# Design review: a minibinder against D,D-heptose 1,7-bisphosphate phosphatase

The starting design was a helical minibinder of 77 residues, which laid its fourth helix against a helix and neighbouring strand of D,D-heptose 1,7-bisphosphate phosphatase from Cyanophyceae. All structures and binding effects described here were computed, not measured.

Target sequence: MIKVAFLDRDGVINIDHHYVFRCEQFEFNDGIFATCRLLQDLGYKLIVITNQSGIARGYYSEQDFLSLTVWMYEQFNNQDITILDVFYCPHHPQSTISNYRQNCRCRKPLPGMIEQACQKYPIDLQSSILIGDRISDMQAAKAAGIGKFYLLSPEIFIPKELQVSARLDNLEALKFFI

Starting design: MTRNELIRKLQKEFTREYVKKGKPKPSDEELKRLFREYLKERGVTDEDVKRIIPLGIRLMYMLLREMIKKEMKKRKQ

Structure prediction before any mutation:
């Protein structure tokens, strides 16, 4: 069994500039590399899970997303950080592009991308964590049974029933909770 | 030129050449075999590829599939 740190991309790995699909638009959040190294040192494998509805909206292609993901992977690898896998949801129920129009299980707040990871890897979800910047990330983590999940957002109202493990003002704060 | 830059260049060249032949979209297994052979012919050995960790290899093939799909669609229009 392995323990995983599930990471959202937009708002966690990179600044959410909305529909980021080129490396020139991709701005790493402060502290992400140090945080990922800390997680690896503590024995977490890193998995990225990301909603990419811009594909369903036709703003960019899966090729654009995959090209950016190869580049992102290389930047982490150059920092001695190994991303185990990347899962993404290109769907939206109202997409005008038939291949992407569906009510899927992978789009957060549904837990489908986490479930896909569990089908592929022997993950101990109770020992695992998730870091996200949206309520939908917390909802996906709770629905999947992830042991602890953290909201990287200083000012979003958090419904008490979600039982978010901690609010993080910045990525550096994570070390005080893990 | 880095190894990753060389591979991306070769992906583009392979995609263009494959689509020119007018063949249907290849299966995943056929794509892996054909692209591996293409890389060998151009001096990128199996050892060079093995130095890429498993996620990097998977991403390479996923990207190659999307490039072929896009190029096929472009040439039909």
């Amino acid at each position: 069994m392995i323990k995983v740190a599930f990471l959202d991309r937009d708002g966690v790995i990179n600044i959410d500039h909305h529909y980021v699909f080129r490396c020139e638009q991709f701005e790493f959040n402060d502290g992400i590399f140090a945080t990922c190294r800390l997680l690896q040192d503590l024995g977490y494998k890193l998995i990225v899970i990301t909603n990419q509805s811009g594909i369903a909206r036709g703003y960019y292609s899966e090729q654009d997303f995959l090209s950016l993901t190869v580049w992102m992977y290389e930047q982490f690898n150059n920092q001695d950080i190994t991303i185990l896998d990347v899962f993404y949801c290109p769907h939206h129920p109202q997409s005008t592009i038939s291949n992407y129009r569906q009510n899927c299980r992978c789009r957060k707040p549904l837990p489908g991308m986490i479930e896909q990871a569990c089908q592929k890897y022997p993950i101990d979800l109770q020992s695992s964590i998730l870091i996200g910047d949206r309520i939908s990330d917390m909802q996906a983590a709770k629905a999947a049974g992830i042991g602890k999940f953290y909201l990287l957002s200083p000012e979003i109202f958090i419904p008490k029933e979600l039982q978010v493990s901690a609010r993080l003002d910045n990525l550096e704060a994570l070390k005080f909770f893990i | 030129m880095t190894r990753n830059e060389l591979i991306r260049k070769l992906q583009k060249e392979f995609t263009r050449e494959y689509v020119k032949k007018g063949k249907p979209k290849p299966s995943d297994e056929e794509l892996k075999r054909l692209f591996r052979e293409y890389l060998k012919e151009r001096g990128v050995t199996d050892e060079d590829v093995k130095r890429i960790i498993p996620l990097g290899i998977r991403l390479m093939y996923m990207l190659l599939r999307e490039m072929i799909k896009k190029e096929m669609k472009k040439r039909k229009q």

Along helix 4, binder Leu55 rested against target Tyr73, Ile83, Leu84 and Asp85, and binder Leu59 against target Thr69, Val70 and Tyr73. Binder Arg58 formed a salt bridge with target Asp85. Farther along, binder Met62, Leu63, Glu66 and Met67 covered the patch around target Gln63 and Leu66. From helix 1, binder Asn4 and Arg8 reached target Glu74.

## 1. N4Q/L55F

The predicted outcome of N4Q/L55F was a loss of binding relative to the starting design. Binder Asn4 had hydrogen-bonded to target Glu74, and binder Leu55 had fitted beside target Tyr73 and Ile83. Both replacements were larger, but the variant could not be placed reliably on the target, and this pair alone did not show which mutation mattered.

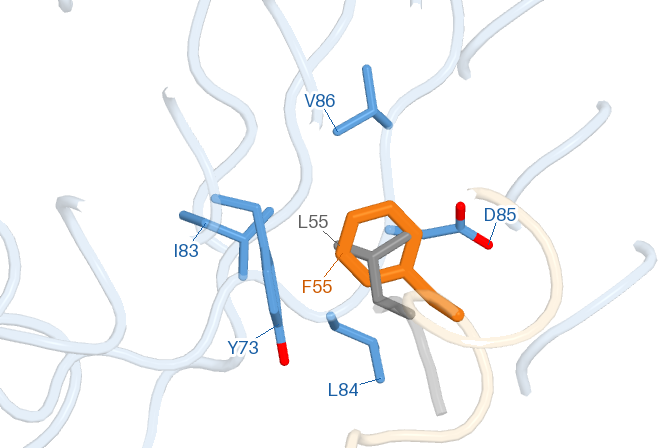
L55F beside target Tyr73, Ile83, Leu84 and Asp85, with the old side chain gray, the new one orange and target residues blue. Only one of the repeated predictions is pictured each time, with dashes for its possible hydrogen bonds; the text follows the consensus of the predictions, so the two can differ.

## 2. L59W/E66R

The L59W/E66R variant looked like a far worse binder than the running best in the predictions. Arginine at binder position 66 might have relieved repulsion from target Glu62, while tryptophan may have been too bulky for the site of binder Leu59 against target Thr69, Val70 and Tyr73. No dependable arrangement emerged to test either idea.

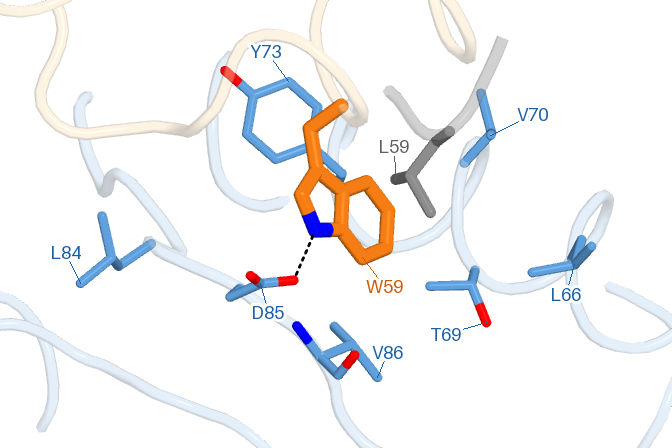
L59W with target Leu66, Thr69, Val70 and Tyr73.

## 3. M62F/M67L

With M62F/M67L, the design was predicted to bind the target much less readily. Binder Met62 had lain against target Leu66, and binder Met67 against target Gln63. Both replacements were hydrophobic, suggesting that methionine's shape or flexibility mattered at one or both sites, though the new contacts could not be established.

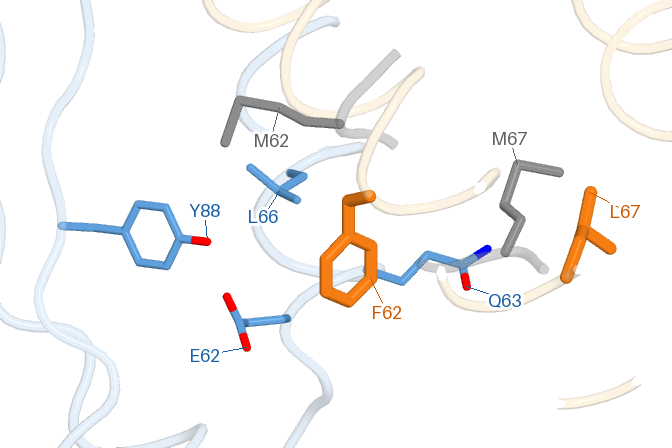
M62F and M67L with target Glu62, Gln63, Leu66 and Tyr88.

## 4. L55F

Modelled binding by the L55F variant trailed that of the running best. This mutation was therefore enough to cause a loss without N4Q. The bound geometry was uncertain, but a rigid ring plausibly fitted less well than leucine between target Tyr73 and the stretch from Ile83 to Asp85.

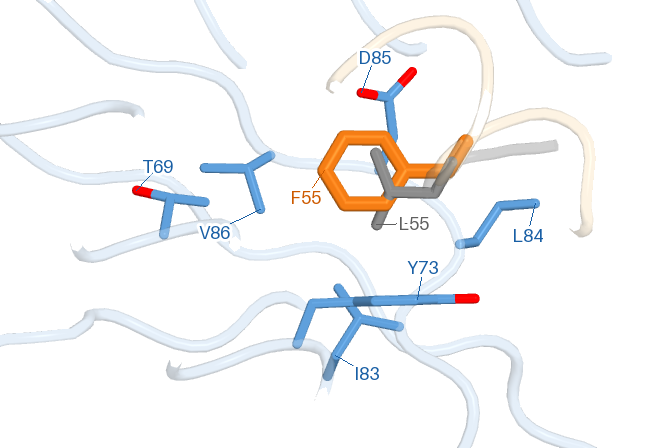
L55F with target Thr69, Tyr73 and Ile83 through Val86.

## 5. L55F/M67G

Computed affinity following L55F/M67G turned out far lower, with no convincing placement on the target. The drop exceeded that for L55F alone, pointing to an added cost from M67G. Glycine removed the side chain that had met target Gln63, and its flexible backbone may also have loosened binder helix 4.

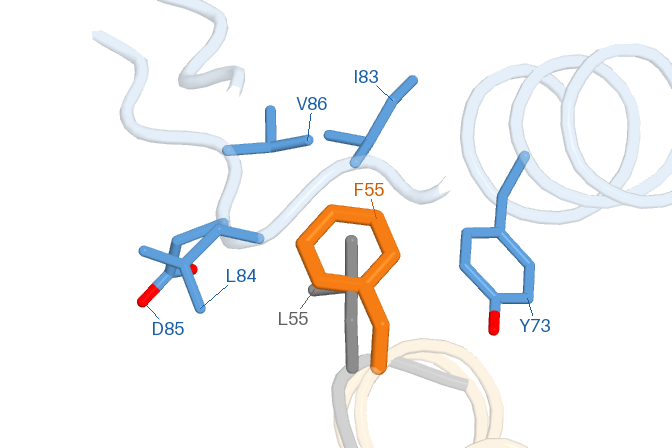
L55F, overlaid on the earlier design's pose, with target Tyr73 and Ile83 through Val86.

## 6. L59K

The outcome of L59K was a large predicted loss of binding. Binder Leu59 had occupied the middle of the interface, against target Thr69, Val70 and Tyr73. Where lysine would settle remained unclear, but burying its charge on this largely nonpolar surface would probably be costly. Together with the tryptophan variant, this suggested a need for a moderately sized hydrophobic residue.

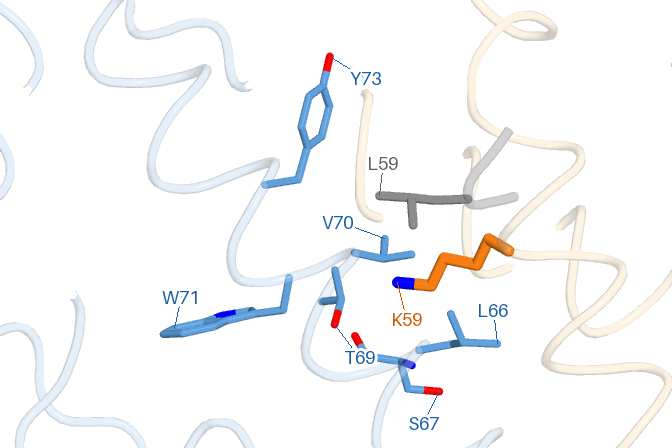
L59K, overlaid on the earlier design's pose, with target Thr69, Val70 and Tyr73.

## 7. I52L

The I52L variant looked like a far better binder in the predictions and became the running best. Binder Ile52, in helix 3, had made no consistent target contact, whereas Leu52 hydrogen-bonded through its backbone to target Tyr73. Leucine branches farther from the backbone and suits helices better, so it may have let this helix end adjust. Nearby, binder Leu55 exchanged its contact with target Leu84 for one with Val86, and binder Ile53 left target Thr82.

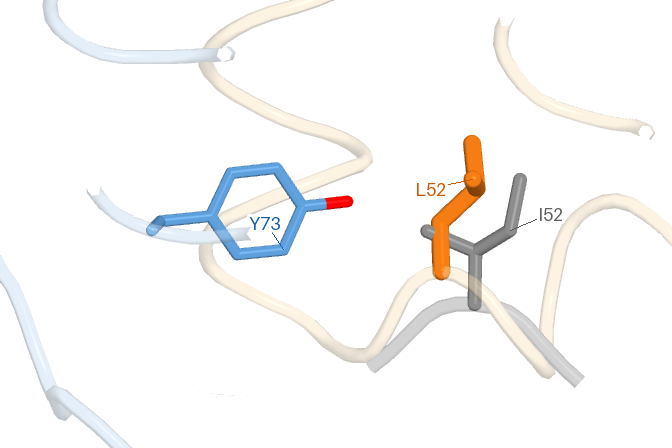
I52L with target Tyr73.

## 8. K25L/K70E

Given K25L/K70E, the design was expected to bind more readily, and both mutations were carried forward. Binder Lys70 in helix 4 had only grazed target Gln63, but Glu70 settled against it. Binder Glu66 also picked up a contact with target Leu66, one seen in the starting design. Binder loop position 25 had no lasting target contact before or after, making K70E the likelier contributor, although neither mutation was tested alone.

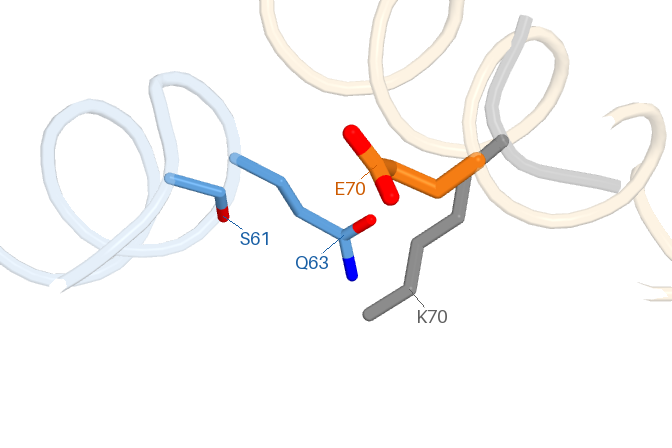
K70E with target Ser61 and Gln63.

## 9. R51K/I53G

Predicted binding by the R51K/I53G variant surpassed that of the running best, and both mutations were kept. Binder position 51 in helix 3 made no regular target contact with either residue. In the adjoining loop, Gly53 gave up most of the packing of Ile53 against target Tyr73, while binder Gly56 gained a backbone hydrogen bond to that tyrosine. Binder Leu55 lost contact with target Val86. A more flexible loop may have brought the backbone into position, though a contribution from R51K could not be excluded.

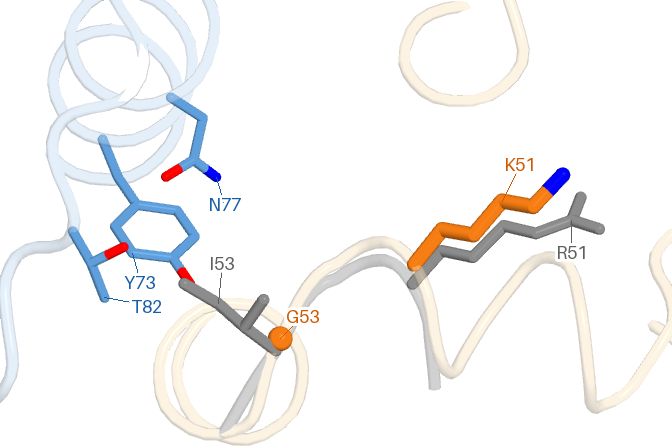
I53G and R51K with target Tyr73, Asn77 and Thr82.

## 10. L55W/M67N

Modelled affinity following L55W/M67N turned out much lower. Binder Leu55 had been nestled against target Tyr73, Ile83 and Asp85, and binder Met67 against target Gln63. No trustworthy complex was obtained. Crowding by tryptophan would agree with the L55F result, but the shorter, polar asparagine could also have cost packing.

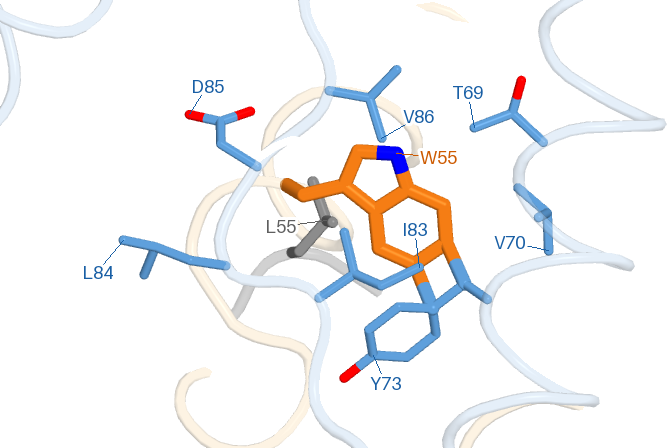
L55W with target Tyr73 and Ile83 through Val86.

## 11. L55R/E66Y

The computed outcome of L55R/E66Y was a large loss of binding. Arginine put a long, charged side chain where binder Leu55 had met target Tyr73 and Ile83, and tyrosine added bulk near target Glu62, Gln63 and Leu66. The variant's position on the target was unresolved, so contacts could not apportion the loss.

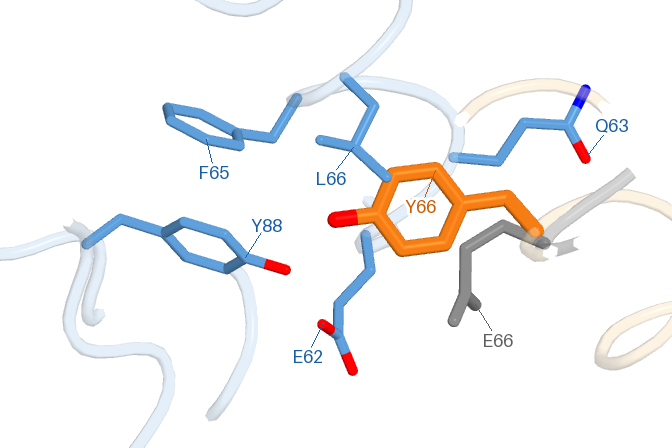
E66Y, overlaid on the earlier design's pose, with target Glu62, Gln63 and Leu66.

## 12. M62I

The M62I variant was predicted to be a far worse binder than the running best. Binder Ile62 still touched target Leu66, but binder Leu63 and Glu70 both lost contact with target Gln63. Isoleucine's branch near the backbone may have shifted how helix 4 lay. A preference for flexible, unbranched methionine would also fit the earlier variant containing M62F.

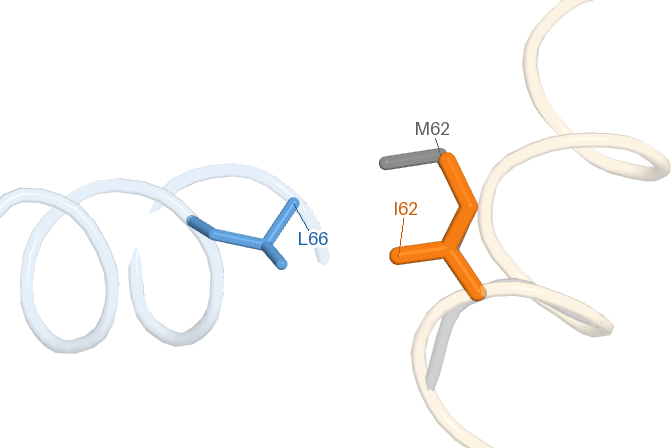
M62I with target Leu66, the old binder overlaid on the new pose.

## 13. R8I/L63Q

Carrying R8I/L63Q, the design was expected to bind far less readily, and it found no well-defined position on the target. In the running best, binder Arg8 no longer held a steady target contact, whereas binder Leu63 lay against target Gln63, Leu66 and Ser67. Making that leucine polar was the more obvious cost, but R8I might have disturbed the binder's own fold.

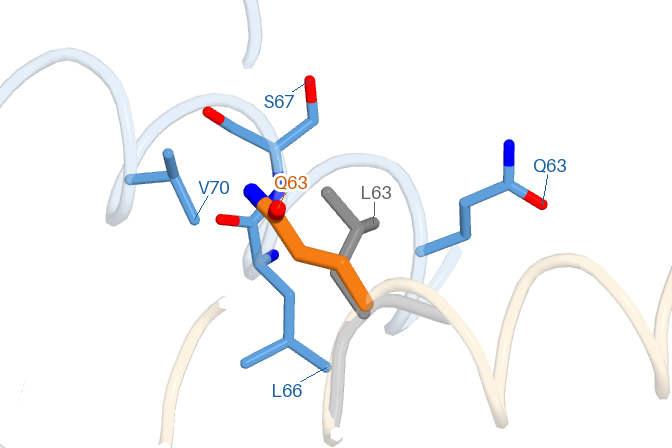
L63Q, overlaid on the earlier design's pose, with target Gln63, Leu66, Ser67 and Val70.

## 14. R58K

Computed binding by the R58K variant resembled that of the running best, which retained Arg58. Binder Lys58 preserved the salt bridge to target Asp85 and remained near the like charge of target Lys120. Arginine's hydrogen bond to target Tyr121 disappeared, while binder Leu55 regained contact with target Leu84. The shared positive charge seemed to matter more than that hydrogen bond.

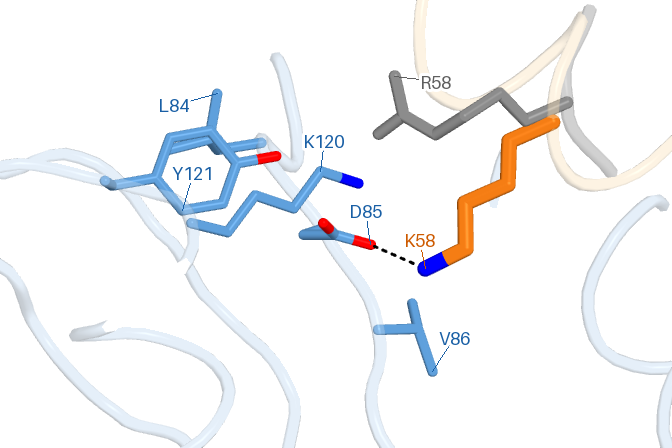
R58K with target Leu84, Asp85, Lys120 and Tyr121.

## 15. E66Y

Predicted affinity following E66Y turned out lower. Binder Tyr66 kept the packing against target Glu62, Gln63 and Leu66, and replaced a close approach of two negative charges with a hydrogen bond to target Glu62. These changes looked favourable, so the contacts did not explain the loss.

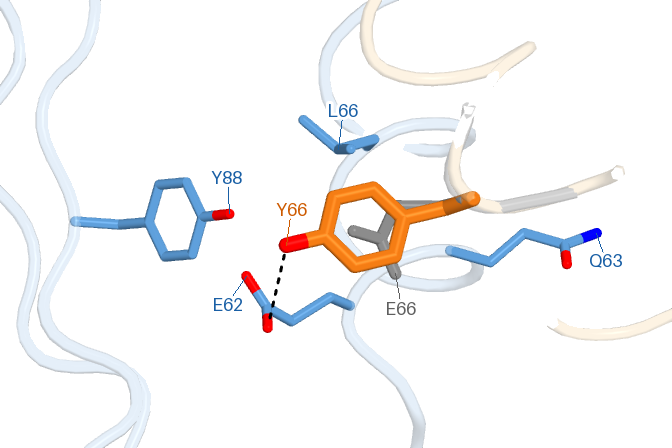
E66Y with target Glu62, Gln63, Leu66 and Tyr88.

## 16. L63Y/E70D

The modelled outcome of L63Y/E70D was a large loss of binding. Binder Tyr63 kept leucine's contact with target Ser67 but traded target Gln63 and Leu66 for Val70, and the shorter binder Asp70 no longer held target Gln63. Binder Leu59 also left target Thr69, and binder Glu66 left target Glu62. New hydrogen bonds, from binder Asn4 to target Asn77 and Asn78 and from the backbone of binder Lys51 to target Asn77, did not compensate. Together, the mutations appeared to displace the binder along the target helix.

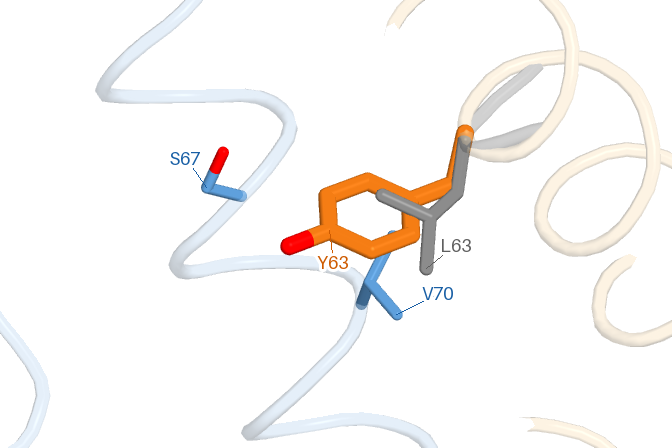
L63Y with target Ser67 and Val70, the old binder overlaid on the new pose.

## The resulting design and the target's preferences

The best design overall was variant 9, which carried K25L/R51K/I52L/I53G/K70E and was predicted to bind far better than the start, with a confidently modelled interface.

Final design: MTRNELIRKLQKEFTREYVKKGKPLPSDEELKRLFREYLKERGVTDEDVKKLGPLGIRLMYMLLREMIKEEMKKRKQ

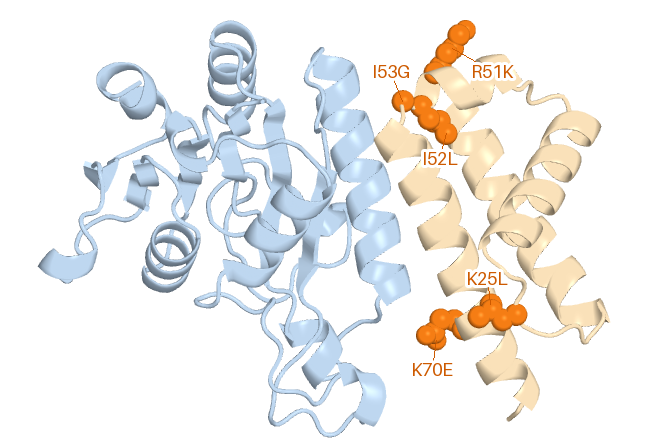
The whole final complex, with the target pale blue, the binder pale orange and side chains that differ from the start as orange spheres.

The predictions favoured a closely fitted hydrophobic face on binder helix 4: Leu55 against target Tyr73 and Ile83, Leu59 against target Thr69, Val70 and Tyr73, and Met62 and Leu63 around target Leu66. Beside this face, they favoured binder Leu52 and, in combination with Lys51, a glycine at position 53. In that arrangement, the backbones of binder Leu52 and Gly56 both hydrogen-bonded to target Tyr73.

At the edges, arginine and lysine at binder position 58 served about equally opposite target Asp85. The best design also kept binder Asn4 on target Glu74 and binder Met67 and Glu70 on target Gln63. Glutamate was preferred to tyrosine at binder position 66, despite the nearby target Glu62.

The clearest things to avoid, each predicted to weaken binding on its own, were phenylalanine at binder position 55, lysine at 59, isoleucine at 62 and tyrosine at 66. Evidence against replacing binder Leu63 or Met67 came only from paired mutations. Overall, the predictions favoured keeping aromatic bulk and polar or charged groups off the leucine and methionine face, and making adjustments around its margins.